Designing a nanobody against the energy transducer TonB

The target is TonB from Pseudescherichia sp., possibly just one domain: MEKPAYPIYASKNGISGVVRFRYDVDAQGKVSQMRITQSSPDHLFDDAVIRAVAKWRFEQNKPAKNLSMTVYMKAAKPALVVAP

The starting nanobody (both chains are numbered sequentially): QVQLQESGGGLVQAGGSLRLSCAASERISRGSNFGWFRQGPGKEREFAAAINYFFDNTYYADSVKGRFTISRDNDKNTVYLQMNSLKPDDTAVYYCAADSEKWIRLNGALPEYEYWGQGTQVTVSS

In silico complex, binder last:
Amino acid sequence: MEKPAYPIYASKNGISGVVRFRYDVDAQGKVSQMRITQSSPDHLFDDAVIRAVAKWRFEQNKPAKNLSMTVYMKAAKPALVVAP
Amino acid sequence: QVQLQESGGGLVQAGGSLRLSCAASERISRGSNFGWFRQGPGKEREFAAAINYFFDNTYYADSVKGRFTISRDNDKNTVYLQMNSLKPDDTAVYYCAADSEKWIRLNGALPEYEYWGQGTQVTVSS
Repeated sequence: MEKPAYPIYASKNGISGVVRFRYDVDAQGKVSQMRITQSSPDHLFDDAVIRAVAKWRFEQNKPAKNLSMTVYMKAAKPALVVAP
Repeated sequence: QVQLQESGGGLVQAGGSLRLSCAASERISRGSNFGWFRQGPGKEREFAAAINYFFDNTYYADSVKGRFTISRDNDKNTVYLQMNSLKPDDTAVYYCAADSEKWIRLNGALPEYEYWGQGTQVTVSS
């Protein structure tokens, strides 16, 4: 599945977070709608998660409603600026 | 409680241009879809244009494609409809609409518009 892109502000500041959401999958294997139920820090990762979920693809002809997912965003250490 | 207020309507000659504005009373959350609808004399309300905030996706009815452009100014909570090459058949009351922020529609799923403006009259003369 497509992973969310890490927001630049969060990456630069070492901010981790979590987004929980419900979602539906249509007969074409695409996510037709989603609803964020928890977002920490508030709204910081929402856009990245939404954009990734829009690209998810599932098996065709197995529609499902009200599925749940939790996405954990774990900051990597910034690339160190190595003096000299 | 989002309220939508349209402006920019008026009388214009065929071939002319107008820009409609739709101001939201409160900040509308990310993922909201905005739409413009219109209702001509003796006709049912029909879809004209829509914009999805997250995917840079715009959608147009065939009757307006190439002539109308929908856009959004997030800083002003405002959506615009630029209408060019206007025809008498474009005469209608134009309504701005927004869906609920509870569900984010993806991959072409049609939104259920919860909030509607009062409408602004556009009249295109010959």

All structures and binding effects described here come from computation, not from measurement.

1. The first variant is R30S/R105L. Binder Arg30, in CDR1, forms a salt bridge with target Asp47, while Arg105, in CDR3, hydrogen-bonds to and rests against target Gln33. Predicted affinity rises, and this becomes the parent sequence. Ser30 has no lasting contact, and Leu105 only grazes target Ser32 and Gln33. Binder Ile104 gains target Ile36, while Phe54 loses target Arg51. The extra hydrophobic packing may help, but neither mutation can be credited alone.

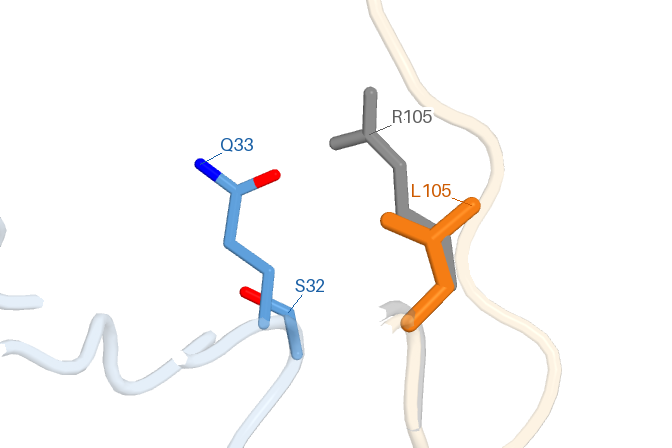
R105L beside target Ser32 and Gln33, with the old side chain gray, the new one orange and target residues blue. Throughout, dashed lines are the polar contacts of just the one model drawn; the text goes by what most predictions agree on, which may be fewer bonds.

2. W103F/L105R changes binder Trp103, which lies against target Gln33, Met34 and Arg35, and the lightly touching Leu105. The pair is expected to reduce affinity and is dropped. Arg105 recovers its hydrogen bond to Gln33, but Phe103 no longer reaches Met34. The smaller ring or the returning charge could be responsible.

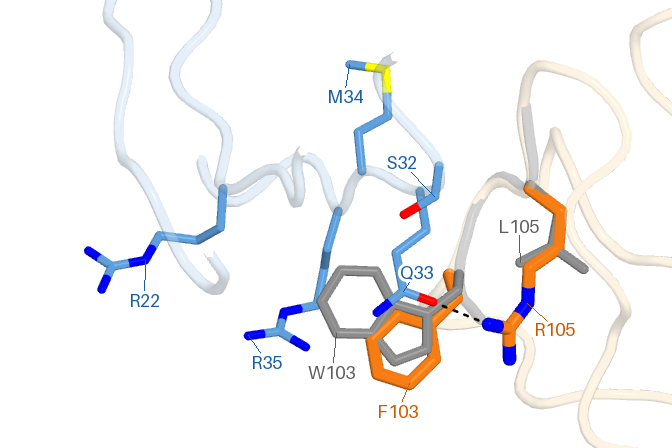
W103F/L105R with target Arg22, Ser32, Gln33, Met34 and Arg35.

3. I104V shortens a binder residue that pairs its backbone with target Met34 and packs against Met34, Ile36 and Ile50. Predicted affinity falls, so isoleucine stays. No reliable binding mode emerges. Valine keeps the branching but has one carbon less, suggesting that this hydrophobic patch needs isoleucine's full reach.

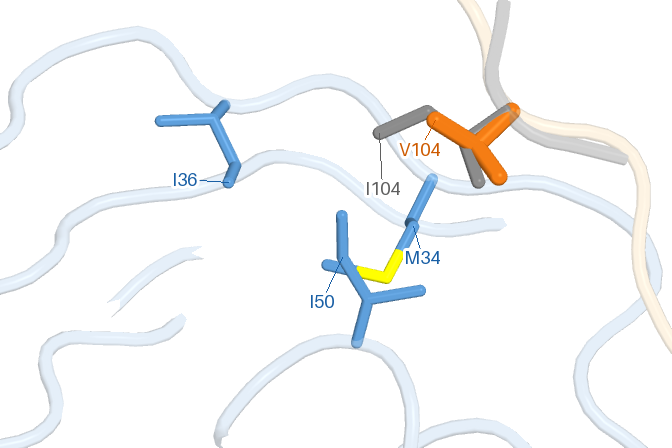
I104V with target Met34, Ile36 and Ile50.

4. L106G removes the side chain that the binder sets against target Val31, Met34, Val53 and Ala54, at a position whose backbone bonds to target Ser32. Predicted affinity falls sharply and Leu106 is retained. The variant cannot be placed with confidence. Glycine probably leaves the hydrophobic surface between strand and helix uncovered and makes the loop floppier.

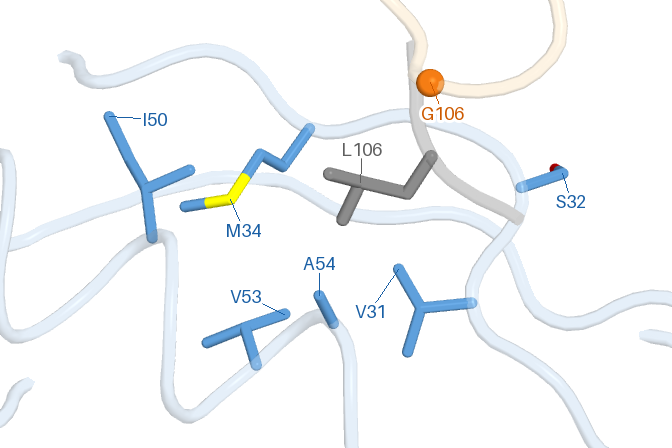
L106G laid onto the parent's pose, with target Val31, Met34, Val53 and Ala54.

5. L106I swaps the same leucine, nestled against target Val31, Met34, Val53 and Ala54, for its isomer. This is expected to reduce affinity, and the parent sequence stands. The pose is again uncertain. Size and hydrophobicity are essentially unchanged, so shape is the likely issue: isoleucine branches closer to the backbone.

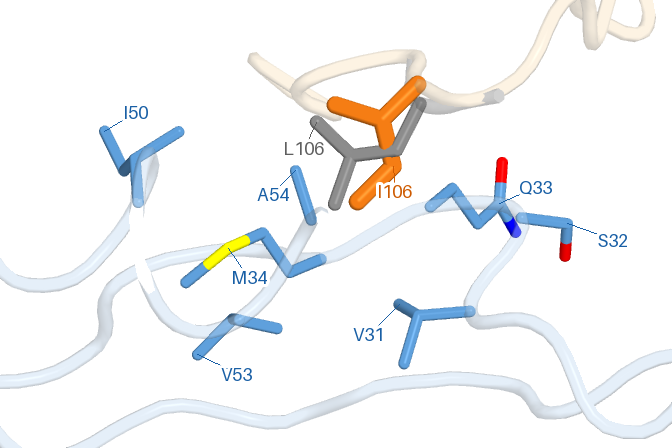
L106I with target Val31, Ser32, Met34, Val53 and Ala54.

6. S30R/Y53F alters binder Ser30 and, in CDR2, Tyr53, neither of which holds a steady contact. The variant is expected to enhance affinity and becomes the parent sequence. Arg30 restores the salt bridge to target Asp47, while Phe53 stays unengaged. Binder Phe54 picks up target Arg51, Trp103 gains target Arg22, and Ile104 loses target Ile36. Since both removing and restoring Arg30 accompany gains, the salt bridge is a doubtful explanation.

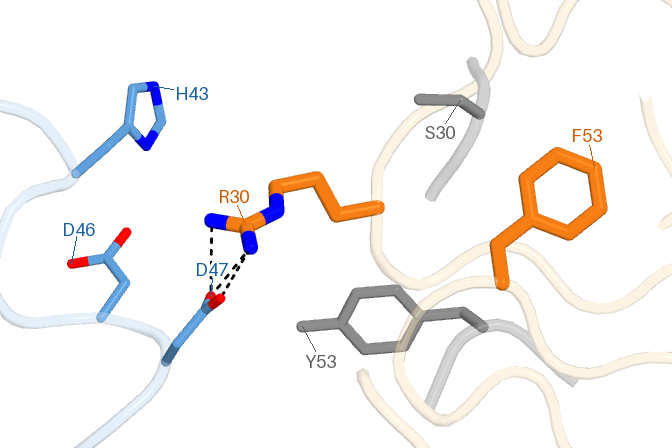
S30R/Y53F, with the old binder laid onto the new pose, near target His43, Asp46 and Asp47.

7. In F54R/I104T, binder Phe54 starts out covering Asp47, Ile50 and Arg51 on the target helix, and Ile104 contacts target Met34 and Ile50. Predicted affinity falls steeply, and neither mutation is kept. Arg54 makes a salt bridge with Asp47 and still touches Ile50. Thr104 keeps the backbone bond to Met34 but loses the side-chain packing. The new charge pair apparently cannot make up for the lost nonpolar contact.

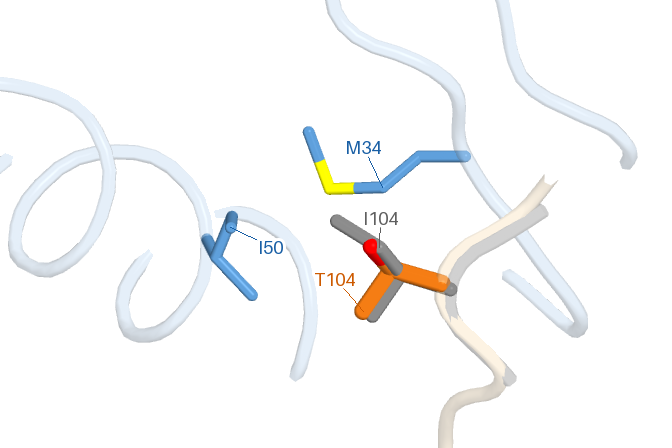
I104T with target Met34 and Ile50.

8. I104T/L105K replaces binder Ile104, seated on target Met34 and Ile50, and Leu105, which brushes target Ser32 and Gln33. The combination is expected to reduce affinity greatly and is discarded. It yields no trustworthy pose. Thr104 is shared with the previous variant, making it the likelier culprit, though lysine may contribute.

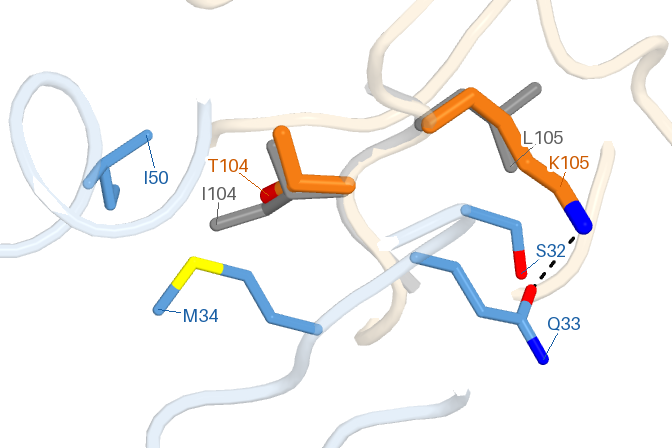
I104T/L105K with target Ser32, Gln33, Met34 and Ile50.

9. F54L/F55L/W103F shrinks three binder aromatics. Phe54 lies on target Asp47, Ile50 and Arg51, Phe55 skims Ile50, Arg51 and Ala54, and Trp103 spans Arg22, Gln33, Met34 and Arg35. Predicted affinity rises, giving a new parent sequence. Leu54 keeps those helix contacts and adds a backbone hydrogen bond to Arg51, Leu55 settles on Arg51 and Ala54, and Phe103 retains only Arg35. Binder Glu101 now meets target His43, and Lys102 pairs its backbone with target Ile36, while Asn107 loses target Lys30, Val31 and Ala54. The smaller residues may jointly let CDR3 lie further along the target strand. W103F also appeared in variant 2, so its own effect is unresolved.

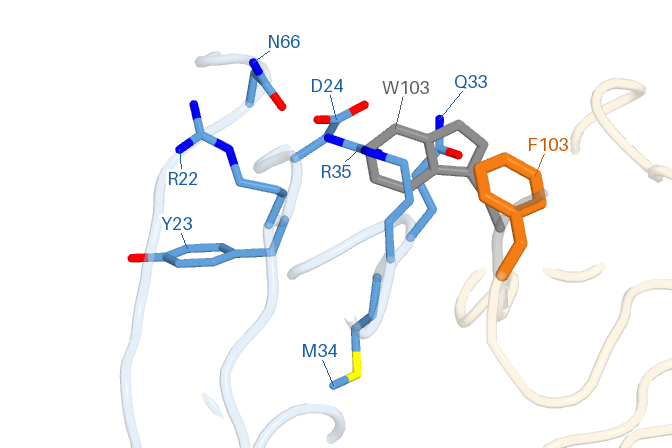
W103F with target Arg22, Gln33, Met34 and Arg35.

10. L54F/K102G changes binder Leu54, on target Asp47, Ile50 and Arg51, and Lys102, which bonds to and packs against target Ile36 and forms salt bridges with Asp42 and Asp46. A large fall in affinity is predicted, so both residues stay. No dependable pose is found. Earlier parents accommodated Phe54, which points toward Gly102 removing the charge and loosening the backbone pairing.

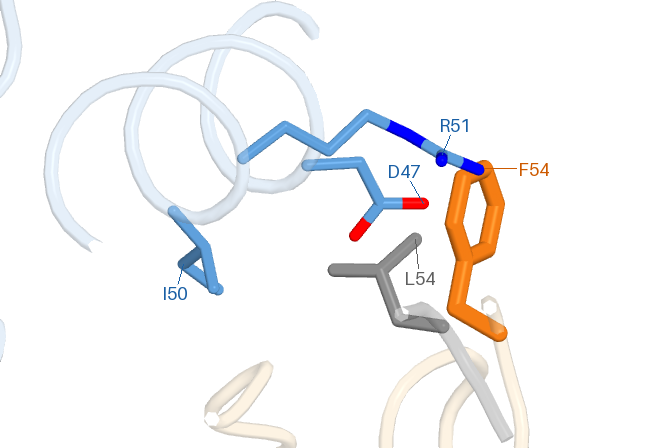
L54F laid onto the parent's pose, with target Asp47, Ile50 and Arg51.

11. L106N/L110V replaces binder Leu106, against target Val31, Ser32, Met34, Val53 and Ala54, and Leu110, which leans on Ser32. Predicted affinity falls, and the variant is set aside. Asn106 only skirts Ser32 and Gln33, and Val110 loses steady contact. Binder Leu105 takes over Met34, Val53 and Ala54, while Glu101 and Lys102 let go of target His43 and Ile36. The loop seems to slip so that a leucine, rather than a polar amide, covers the hydrophobic patch.

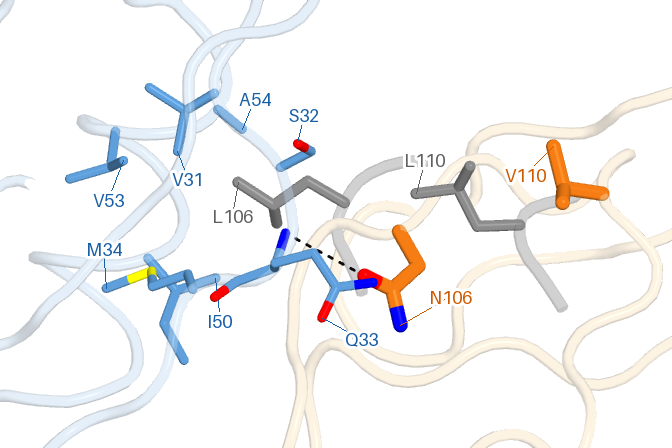
L106N/L110V with target Val31, Ser32, Gln33, Met34, Val53 and Ala54.

12. F103P/N107Q/L110K involves binder Phe103, on target Arg35, and Asn107 and Leu110, both on target Ser32, with Asn107 also bonding to its backbone. This is expected to reduce affinity substantially and is not adopted. Pro103 touches Gln33 and Arg35, Gln107 keeps Ser32 and adds Lys30, and Lys110 has no stable partner. Binder Glu101 loses target His43, and Lys102 loses its bonds to target Ile36 and Asp42. Proline may distort the neighboring backbone, though it is not tested alone.

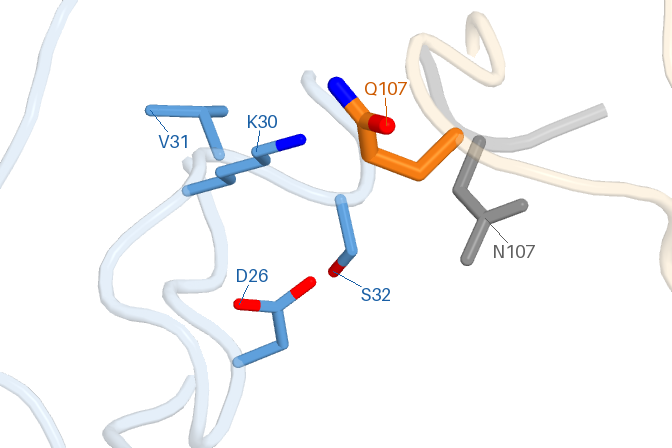
N107Q with target Asp26, Lys30, Val31 and Ser32.

13. R30F replaces binder Arg30, which in the current parent rests against target His43. Predicted affinity rises strongly, and this becomes the parent sequence. Phe30 makes no steady contact, and the only other change is that binder Leu54 loses its backbone hydrogen bond to target Arg51. The gain belongs to this mutation, but the contacts do not explain it.

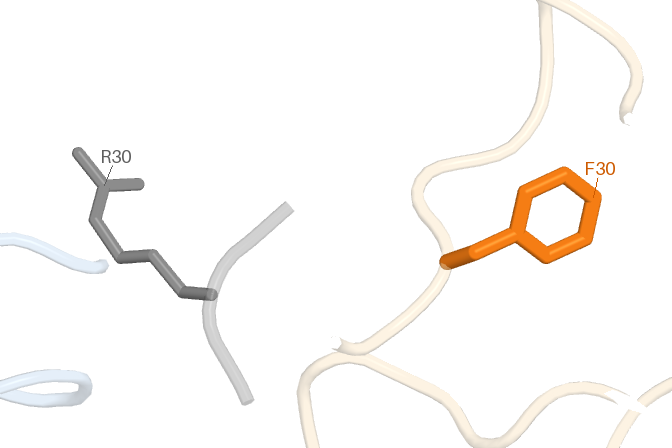
R30F, with the old binder laid onto the new pose and no target residue close enough to draw.

14. L54Y/I104G/L110S alters binder Leu54 on the target helix (Asp47, Ile50, Arg51), Ile104 on target Met34, Ile36 and Ile50, and Leu110 on target Ser32. Predicted affinity falls a long way, leaving the parent sequence unchanged. The binding mode is unresolved. Since even valine is disfavored at 104, glycine is a plausible cause, although the other mutations may add to it.

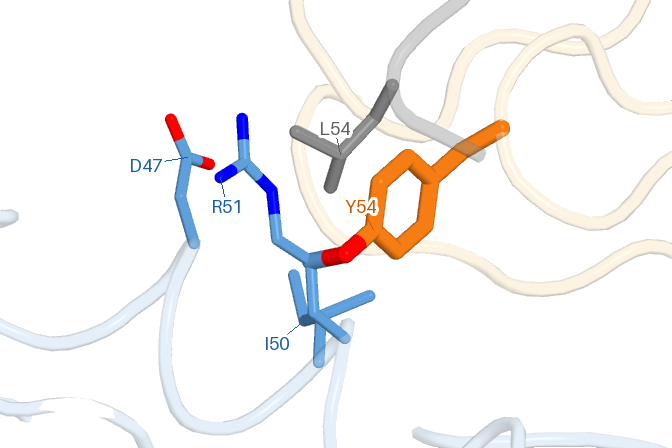
L54Y with target Asp47, Ile50 and Arg51.

15. E101G/L105D changes binder Glu101, which hydrogen-bonds to and lies against target His43, and Leu105, which sits on target Gln33. The pair is expected to reduce affinity markedly and is rejected. No convincing pose results. Glycine cannot offer His43 a side-chain partner, and aspartate favors strand geometry less than leucine does, so either could matter.

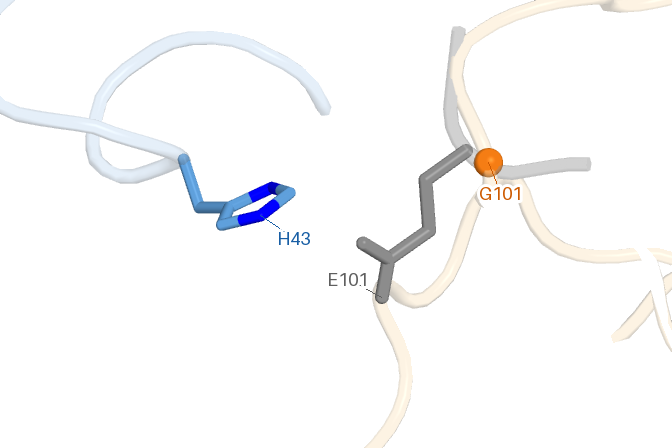
E101G with target His43.

16. L55Q/K102M replaces binder Leu55, against target Arg51 and Ala54, and Lys102, whose backbone pairs with target Ile36. Predicted affinity falls heavily, and the parent sequence is kept. The model cannot settle on a pose. Glutamine may suit the nonpolar Ala54 poorly, and methionine lacks the charge that met target Asp42 and Asp46 in an earlier pose.

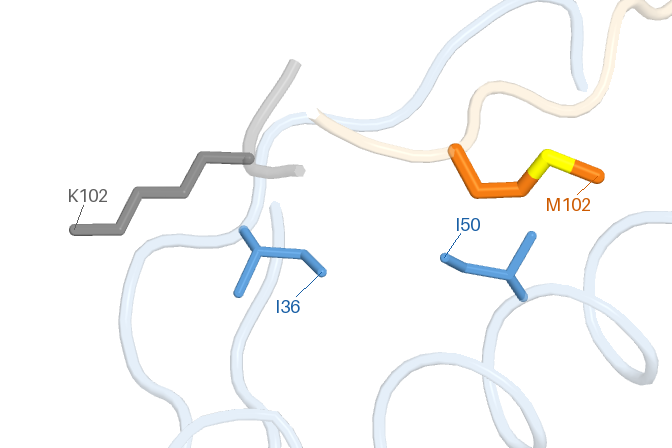
K102M laid onto the parent's pose, with target Ile36 and Ile50.

The best design is variant 13, which carries R30F/Y53F/F54L/F55L/W103F/R105L relative to the start. It has a confidently modelled interface and is expected to bind far more strongly than the starting nanobody.

Its sequence: QVQLQESGGGLVQAGGSLRLSCAASERISFGSNFGWFRQGPGKEREFAAAINFLLDNTYYADSVKGRFTISRDNDKNTVYLQMNSLKPDDTAVYYCAADSEKFILLNGALPEYEYWGQGTQVTVSS

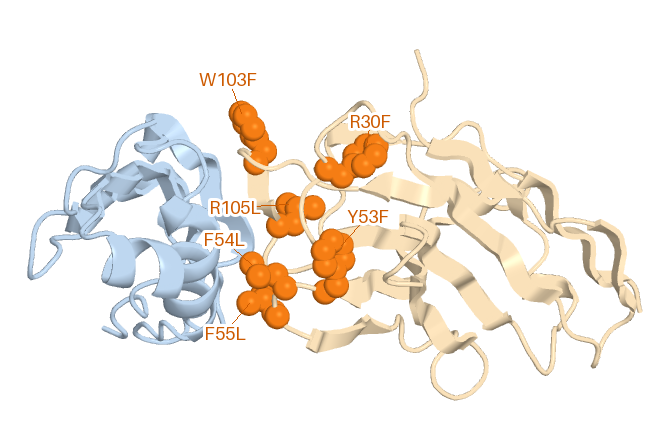
The final complex, with the target pale blue, the binder pale orange and side chains that differ from the start as orange spheres.

The predictions favor a CDR3 that runs along the target strand, with the backbones of binder Lys102, Ile104 and Leu106/Asn107 bonding to target Ile36, Met34 and Ser32, respectively. The clearest side-chain preferences are isoleucine at 104, against target Met34, Ile36 and Ile50, and leucine at 106, against Val31, Met34, Val53 and Ala54. Even close substitutes lower predicted affinity. Phenylalanine is also favored over arginine at binder position 30, for no evident contact reason.

With less certainty, because they change only in combinations, the predictions favor binder leucines at 54 and 55 on the target helix, Glu101 beside target His43, lysine at 102, a nonpolar residue at 105 and Leu110 on target Ser32. They argue against shrinking 104 or 106 or making either polar, against glycine or proline in the contacting stretch of CDR3, and against trading hydrophobic packing for a salt bridge.